Researcher: The target is a MarR family transcriptional regulator from Pseudomonadota, with this sequence: MGASPAQNEDNEQDLRLLDEQLCFSLYTATHRIIRAYRPLLEPLGLTYVQYLVMLVLWEKAPRSVGELGSELHLDSGTLTPLLKRMEQAGLVVRERDSEDERRVLISVTDEGLDLQHKSSEIHEAMLCQVELTRPEALALRERIMALADTLRQA

The starting design is a 92-residue minibinder: SVSEEELERIEKRFYRVPYGVALLDDDIPFLKTEEEKEEWRRKAEELRKALEEFYNYLMRVAKEKGNIYVYLLGVVVYAMLVVLGELEKEVN

Co-folded model of the target and the binder:
């Protein structure tokens, strides 16, 4: 936040160029990280987005479709076909909530729970591929979140 | 300036777009028939149109309001369009 009024246009142009490079680099890294999960998840019968659903459910289940959507930033129109495929694969069960028939609750089957112990192995394999230790990955995550917060308030 | 209500709408929509690309990407290994590939292409075209509309909206808001945060969100949406194009080439 050290830019002076006398230097605003030069600083703004420099910031735009740097920000464009950072954003491109961050999205490129994001896409490549997502693709790197594919060979780790394929033996488990999971796509990347299905894996994210399982992570939420392993933390706490049952969850409504609405609660899953809030956690994953997905609407029910997108989630419902995904969850039907996961149910057909034997990983989750979809049931109407007996207390509110407008809600569908998602729980994890025994087969879906059996996959949970693999999640730490997947996490460690990803850290190895990106050549980060666990503390380094945490610090990077914190720095990225701090950057996002700073930019939102600018 | 961009109102907090408008920023919240922008961010809610923005958080969903990477999942659109990820879902299409996830489907690629399972496309076996030409009919399945054509359905995938239809979904990809729908996503492309939505991303282009969102990109144009974000760029307009960023320019009109002088908001660098909204501008940067637009740059990320543009990068998603680039990735979507790469996926379309893979399915061809």
């Amino acid at each position: 936040m050290g830019a002076s009024p006398a230097q605003n246009e030069d600083n703004e142009q420099d910031l735009r160029l740097l920000d464009e490079q950072l954003c491109f680099s961050l999205y490129t890294a994001t896409h490549r990280i997502i693709r790197a999960y594919r060979p780790l998840l394929e033996p488990l019968g999971l796509t990347y987005v299905q894996y994210l659903v399982m992570l939420v459910l392993w933390e706490k289940a049952p969850r409504s479709v609405g609660e899953l959507g809030s956690e994953l930033h997905l609407d029910s129109g997108t989630l419902t076909p995904l969850l039907k495929r996961m149910e057909q694969a034997g990983l989750v069960v979809r049931e109407r909530d007996s207390e509110d028939e407008r809600r569908v609750l998602i729980s994890v089957t025994d087969e879906g729970l059996d996959l949970q112990h693999k999640s730490s192995e997947i996490h460690e394999a990803m850290l190895c591929q990106v050549e980060l230790t666990r503390p380094e990955a945490l610090a990077l995550r914190e720095r990225i979140m701090a950057l996002a917060d700073t930019l939102r308030q600018a | 300036s961009v109102s907090e209500e408008e920023l919240e709408r922008i961010e809610k929509r923005f958080y969903r777009v990477p999942y659109g690309v990820a879902l299409l990407d996830d489907d690629i290994p399972f496309l076996k028939t030409e009919e399945e590939k054509e359905e995938w292409r239809r979904k990809a075209e729908e996503l492309r149109k939505a991303l282009e509309e969102f990109y144009n909206y974000l760029m307009r808001v960023a320019k009109e309001k002088g908001n660098i945060y909204v501008y940067l969100l637009g740059v990320v949406v543009y990068a998603m369009l680039v990735v979507l194009g790469e996926l379309e080439k893979e399915v061809n």

Where does it sit on the target?

Modeller: On a mostly helical surface. The binder's first helix runs from the target's Arg152, past His73 and a hydrophobic patch of Val49, Leu52 and Leu74, to Thr47, Arg35 and Arg38. Its third helix lies along the target's Glu20, Cys23, Tyr27 and His31, and also reaches Leu151 and Arg152. All structures and binding changes here are computed predictions, not measurements. Each design is compared with the parent, the best design so far.

Researcher: If we introduce Asp26Tyr + Glu90Trp into the binder, should we expect it to improve?

Modeller: No, expect a large decline. In the parent, Asp26 hydrogen-bonds to the target's Thr47 and to the backbone of Tyr48 and Val49, while Glu90, on the third helix, forms a salt bridge with the target's Arg35. Bulky aromatics cannot reproduce that carboxylate chemistry. The variant has no reliable pose, however, so its contacts are unknown and the blame cannot be divided.

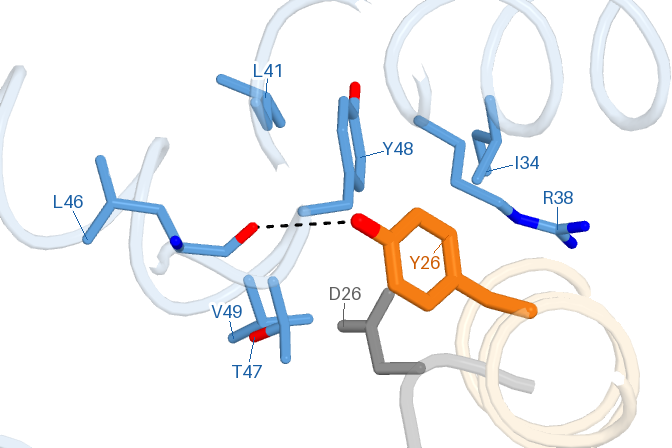
Asp26Tyr is shown near the target's Arg38, Thr47, Tyr48 and Val49, with the old side chain gray, the new one orange and target residues blue. Here and below, any dashes link polar atoms that lie close in one sampled model; only those that persist from model to model count as bonds in the text.

Researcher: Is Glu11Asp + Tyr15Leu + Leu23Ala bad news for binding?

Modeller: Yes, binding is predicted to weaken. All three are on the first helix, where Glu11 pairs with the target's Arg152, Tyr15 rests against its His73, and Leu23 against its Val49. Each replacement is smaller, so lost reach is a plausible cause, but the placement is too uncertain to check that.

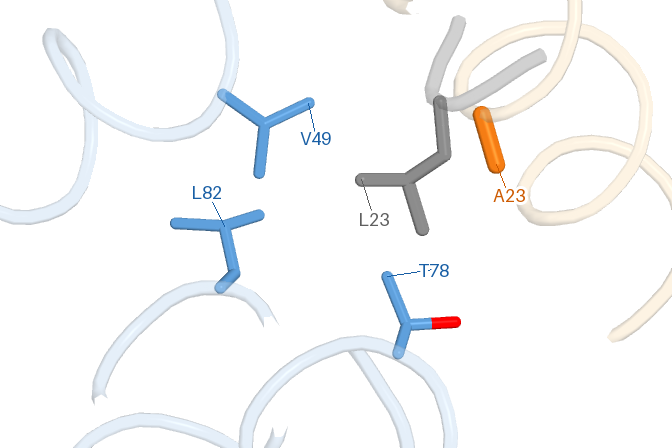
Leu23Ala is shown with the target's Val49, Thr78 and Leu82.

Researcher: Which better describes Glu11Met + Val83Tyr: a stronger binder than the parent, or a weaker one?

Modeller: A weaker one, by prediction. Methionine has no charge to keep Glu11's salt bridge to the target's Arg152. Val83 fits against the target's Tyr27 and His31, where a tyrosine may be too large. Both are inferences, since no dependable complex emerges.

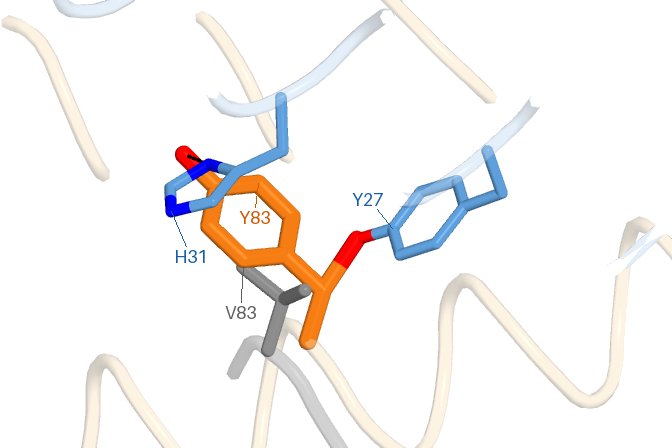
Val83Tyr is shown beside the target's Tyr27 and His31.

Researcher: Choose one label for Glu11Pro + Leu23Ile + Ala79Lys: beneficial, detrimental or neutral.

Modeller: Detrimental, with a large predicted loss and again no trustworthy pose. Proline removes the charge facing the target's Arg152 and tends to disrupt a helix. Lysine puts a long, charged chain where little Ala79 meets the target's Tyr27. Isoleucine keeps position 23 hydrophobic. This design cannot separate their effects.

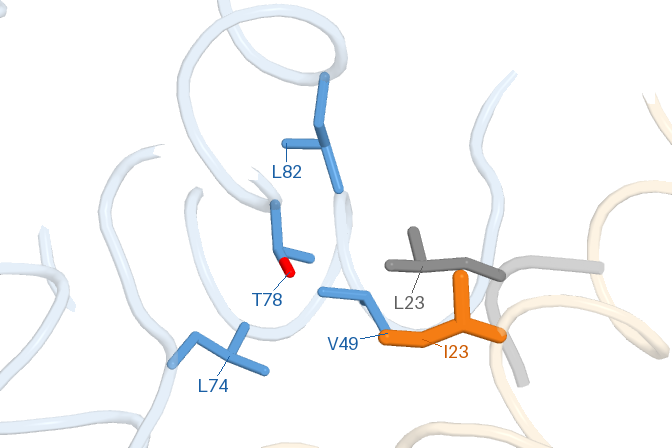
Leu23Ile is shown among the target's Val49, Leu74, Thr78 and Leu82.

Researcher: Should we expect Leu23Ile alone to improve the binder?

Modeller: Yes, a large improvement is expected, and this becomes the parent. Both side chains touch the target's Val49, so the contacts don't explain the gain. Isoleucine branches closer to the backbone and may fit this setting better. The result also suggests that the previous design suffered from its proline, its lysine or both.

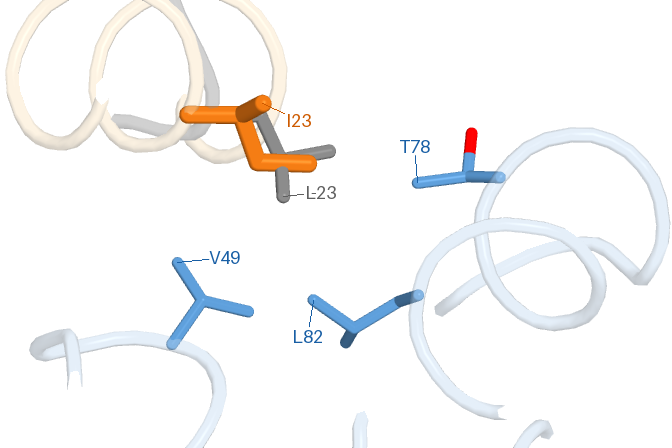
Leu23Ile is shown with the target's Val49, Thr78 and Leu82.

Researcher: Does Pro18Phe + Tyr19Trp + Ile23Leu spell trouble for binding?

Modeller: No, it's predicted to be good news, and all three carry forward. Pro18 has no consistent contact, whereas Phe18 lies against the target's Tyr27 and Thr30. Trp19 keeps the tyrosine's contacts with the target's Val49 and Leu74 and its hydrogen bond to the backbone of Leu72. It gives up packing against that leucine, but reaches Leu52 and bonds to the His73 backbone. Position 23 still meets the target's Val49.

Elsewhere, binder Phe30 gains contact with the target's Thr47, and binder Arg16 loses contact with its Asp75. The added aromatic surface probably helps, though no single mutation can be credited, and the return to leucine may even carry a hidden cost.

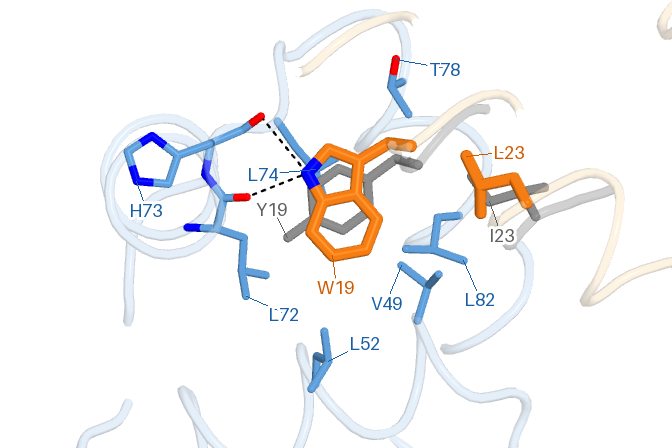
Tyr19Trp and Ile23Leu are shown with the target's Val49, Leu52, Leu72, His73 and Leu74.

Researcher: Is the Leu7Asp + Phe18Tyr variant stronger or weaker than the parent?

Modeller: It is predicted to be weaker. Leu7 lies against the target's Arg152. An aspartate might seem a natural partner for arginine, but Asp7 makes no lasting contact, and the binder's Glu4 and Glu11 lose their salt bridges to it too. Tyr18 keeps the target's Tyr27 but loses Thr30, while binder Val75 picks up the target's Cys23. The leucine may help hold the arginine in place, although its effect is not isolated.

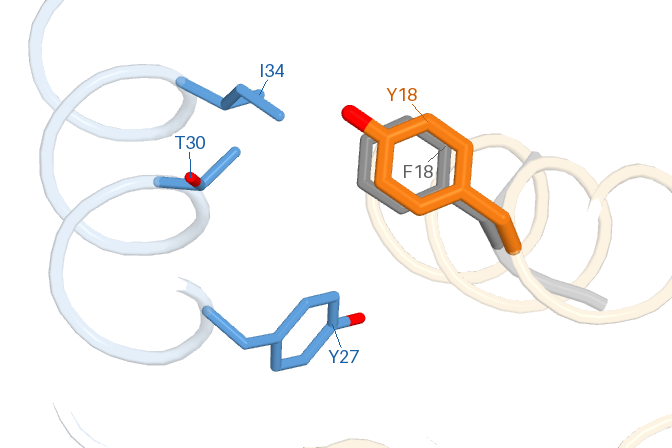
Phe18Tyr is shown with the target's Tyr27, Thr30 and Ile34.

Researcher: Is Tyr55Phe + Tyr69Glu + Val82Met beneficial, detrimental or neutral?

Modeller: Strongly detrimental in the prediction. Position 55, on the second helix, has no regular target contact either way, and position 82 touches the target's Phe24 as valine or methionine. The visible change is at 69: tyrosine covers the target's Leu151 and Arg152, but glutamate only grazes Ala154. The binder's Glu4, Leu7 and Glu11 also lose contacts with that arginine. I infer that this corner needs packing surface as well as charge.

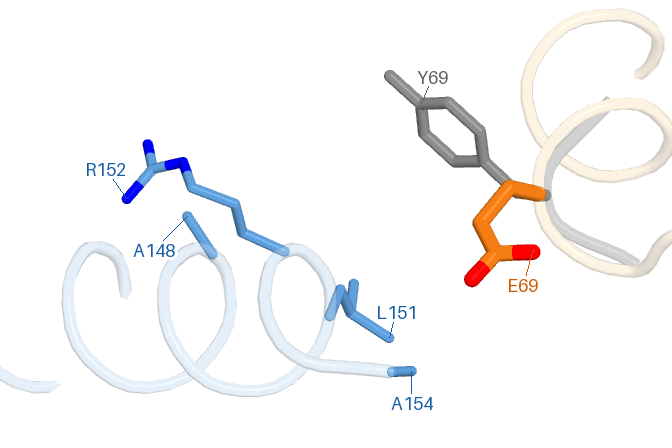
Tyr69Glu is shown near the target's Leu151, Arg152 and Ala154.

Researcher: If we make just Asp26Ser, should the binder improve?

Modeller: No, expect a decline. Serine still touches the target's Thr47, but loses the hydrogen bond to it, the contact with Tyr48, and the bonds to the Tyr48 and Val49 backbone. A carboxylate is well suited to accepting hydrogen bonds from backbone NH groups at the start of a helix, and a short, neutral hydroxyl is probably a poor substitute. Here the loss belongs to one mutation.

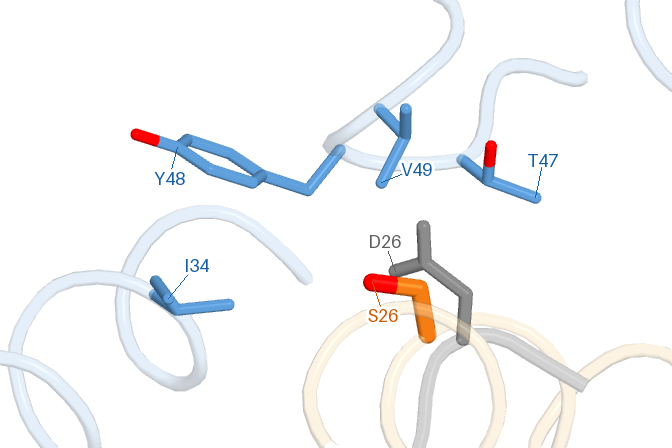
Asp26Ser is shown with the target's Thr47, Tyr48 and Val49.

Researcher: Would Asp25Asn + Asp26Ser + Val83Leu be bad news for binding?

Modeller: Yes, the predicted drop is large. Asp25 forms salt bridges with the target's Arg35 and Arg38. Asn25 instead hydrogen-bonds to His31 and Arg38 and touches Ile34. Ser26 again lacks the aspartate's hydrogen bonds, while Leu83 keeps the valine's partners, the target's Tyr27 and His31.

Binder Leu7 also loses the target's Arg152. New contacts from binder Phe30 and a salt bridge from Glu90 to the target's Arg38 do not compensate. The fall exceeds that for Asp26Ser alone, plausibly because a second charge is gone, though Leu83 could contribute.

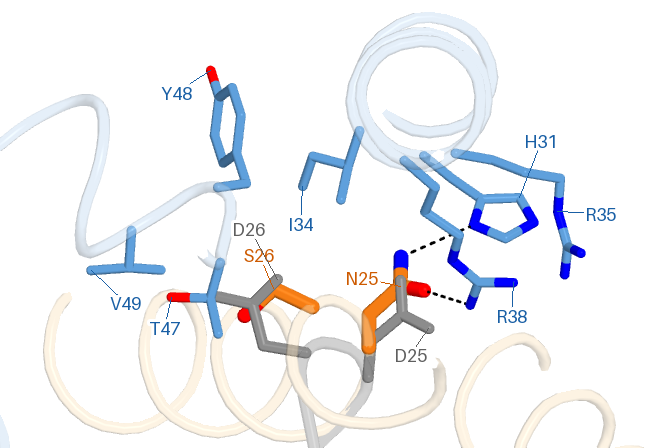
Asp25Asn and Asp26Ser are shown with the target's His31, Arg35, Arg38, Thr47 and Tyr48.

Researcher: Does Asp25Trp + Tyr78Asp make a stronger binder or a weaker one?

Modeller: A much weaker one, as modelled. Trp25 touches the target's Ile34 and keeps the position's backbone hydrogen bond to Arg38, but the salt bridges vanish. On the third helix, Tyr78 rests on the target's Phe24, and Asp78 no longer holds that contact. Both changes look mismatched: a ring replaces an acid facing arginines, and an acid replaces a ring facing phenylalanine.

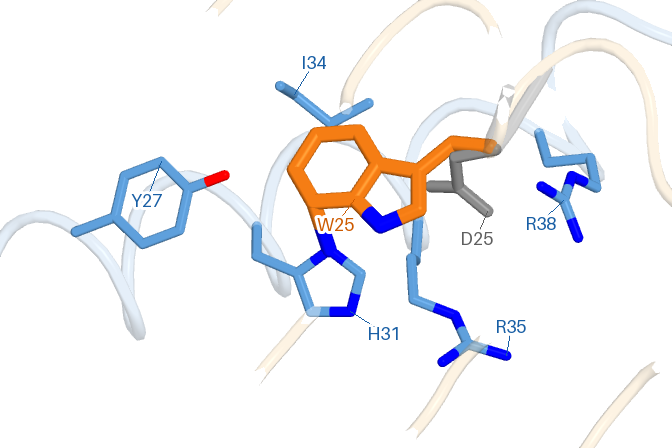
Asp25Trp is shown with the target's Ile34, Arg35 and Arg38.

Researcher: Which label fits Leu7Val + Asp25Asn + Pro29Ala: beneficial, detrimental or neutral?

Modeller: Detrimental, according to the prediction. The shorter Val7 scarcely reaches the target's Arg152. Asn25 hydrogen-bonds to the target's Arg35 and Arg38 without the charge pairing, and Ala29 only brushes Arg38, where proline sat against it, and Glu42. Binder Glu90 gains a salt bridge to that arginine, but binder Tyr71 loses its hydrogen bond to the target's Glu20. Several modest losses may be adding up.

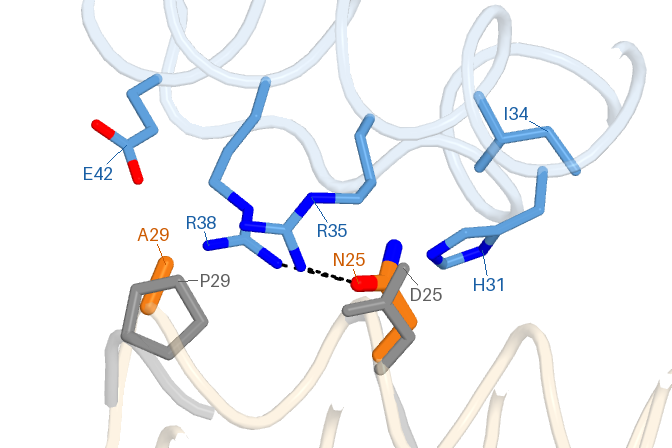
Asp25Asn and Pro29Ala are shown with the target's Arg35, Arg38 and Glu42.

Researcher: Should we expect improvement from Glu4Ile + Asp26Glu + Tyr78Lys?

Modeller: No, a decline is expected. Ile4 loses the salt bridge to the target's Arg152, and Lys78 loses the contact with its Phe24. Glu26 keeps the charge and a bond to the target's Tyr48 backbone, but not the bonds to Thr47 and Val49, which suggests that length matters here too. Binder Leu7 and Phe30 also lose their target contacts, so the cause may be shared.

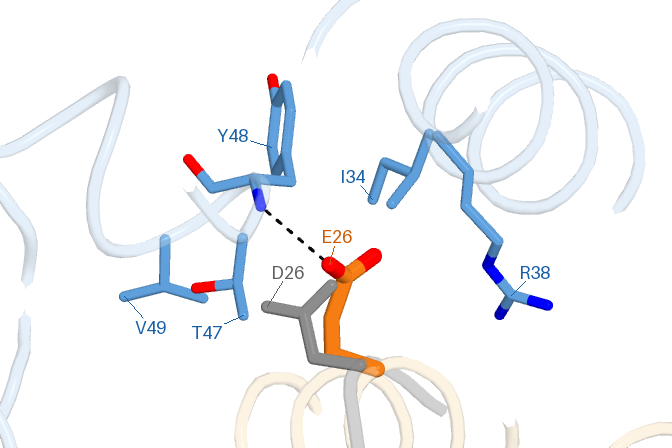
Asp26Glu is shown with the target's Thr47, Tyr48 and Val49.

Researcher: Is Trp19Phe + Ala22Val bad news for binding?

Modeller: No, the prediction is good news, and this becomes the parent. Phe19 keeps the target's Val49 and Leu74, but gives up Leu52 and the hydrogen bonds to the backbone of the target's Leu72 and His73. One helical turn along, Ala22 hardly reaches the target's Val49, whereas Val22 sits against both Val49 and Ile34. Filling that hydrophobic gap may outweigh the lost bonds, or the smaller ring may simply fit better. The pair is only assessed together.

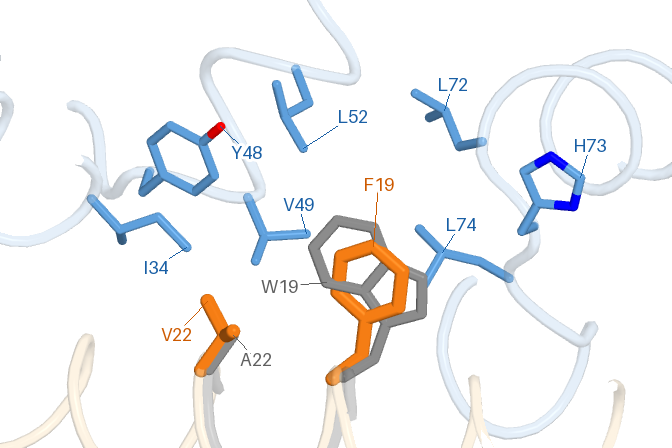
Trp19Phe and Ala22Val are shown with the target's Ile34, Val49, Leu52 and Leu74.

Researcher: Is Glu4Gln + Asp26Ala + Glu90His stronger or weaker than the parent?

Modeller: Far weaker, by prediction. Gln4 and His90 lose the salt bridges to the target's Arg152 and Arg35, respectively. Ala26 has no side-chain group for hydrogen bonding and merely skims the target's Arg38. Binder Leu7 slips off Arg152 as well. Removing these acids probably loosens both ends of the interface.

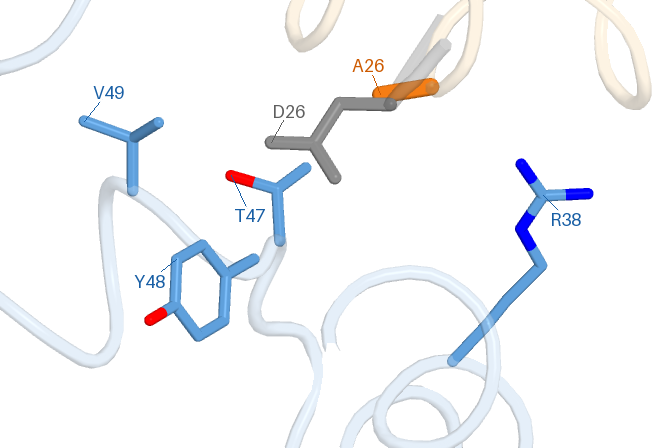
Asp26Ala is shown with the target's Arg38, Thr47, Tyr48 and Val49.

Researcher: Which design is best overall?

Modeller: The one made by Trp19Phe + Ala22Val. Its net changes from the start are Pro18Phe + Tyr19Phe + Ala22Val, with position 23 back to leucine. It is predicted to bind far better than the starting design, with a confidently modelled interface. Its sequence is: SVSEEELERIEKRFYRVFFGVVLLDDDIPFLKTEEEKEEWRRKAEELRKALEEFYNYLMRVAKEKGNIYVYLLGVVVYAMLVVLGELEKEVN

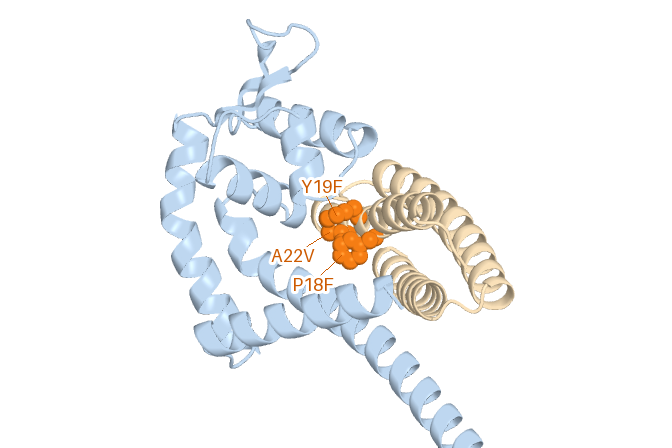
The whole final complex is shown with the target pale blue, the binder pale orange and the side chains that differ from the start as orange spheres.

Researcher: So what does this target want from a binder?

Modeller: The predictions favor a hydrophobic center on the first helix: Phe18 against the target's Tyr27 and Thr30, Phe19 against its Val49 and Leu74, and Val22 against its Ile34 and Val49. Position 23 suits a branched hydrophobic residue. Isoleucine beats leucine in the one direct comparison, but is untested alongside the final mutations.

Around that center, they favor acids in particular places. Binder Asp26 has the clearest support, bonding to the target's Thr47 and the adjoining backbone. Binder Asp25 and Glu90 pair with the target's Arg35, Asp25 also with Arg38, and Glu4 and Glu11 with Arg152. That last arginine also appears to need packing from binder Leu7 and Tyr69. On the third helix, the favored design keeps Tyr78 against the target's Phe24, and compact Ala79 and Val83 against its Tyr27.

The predictions argue against neutralizing or resizing those acids, putting charges at packing positions 7, 69, 78 or 79, and placing proline at 11. Most of that evidence comes from combined mutations, so it is firmer for the overall pattern than for any one residue.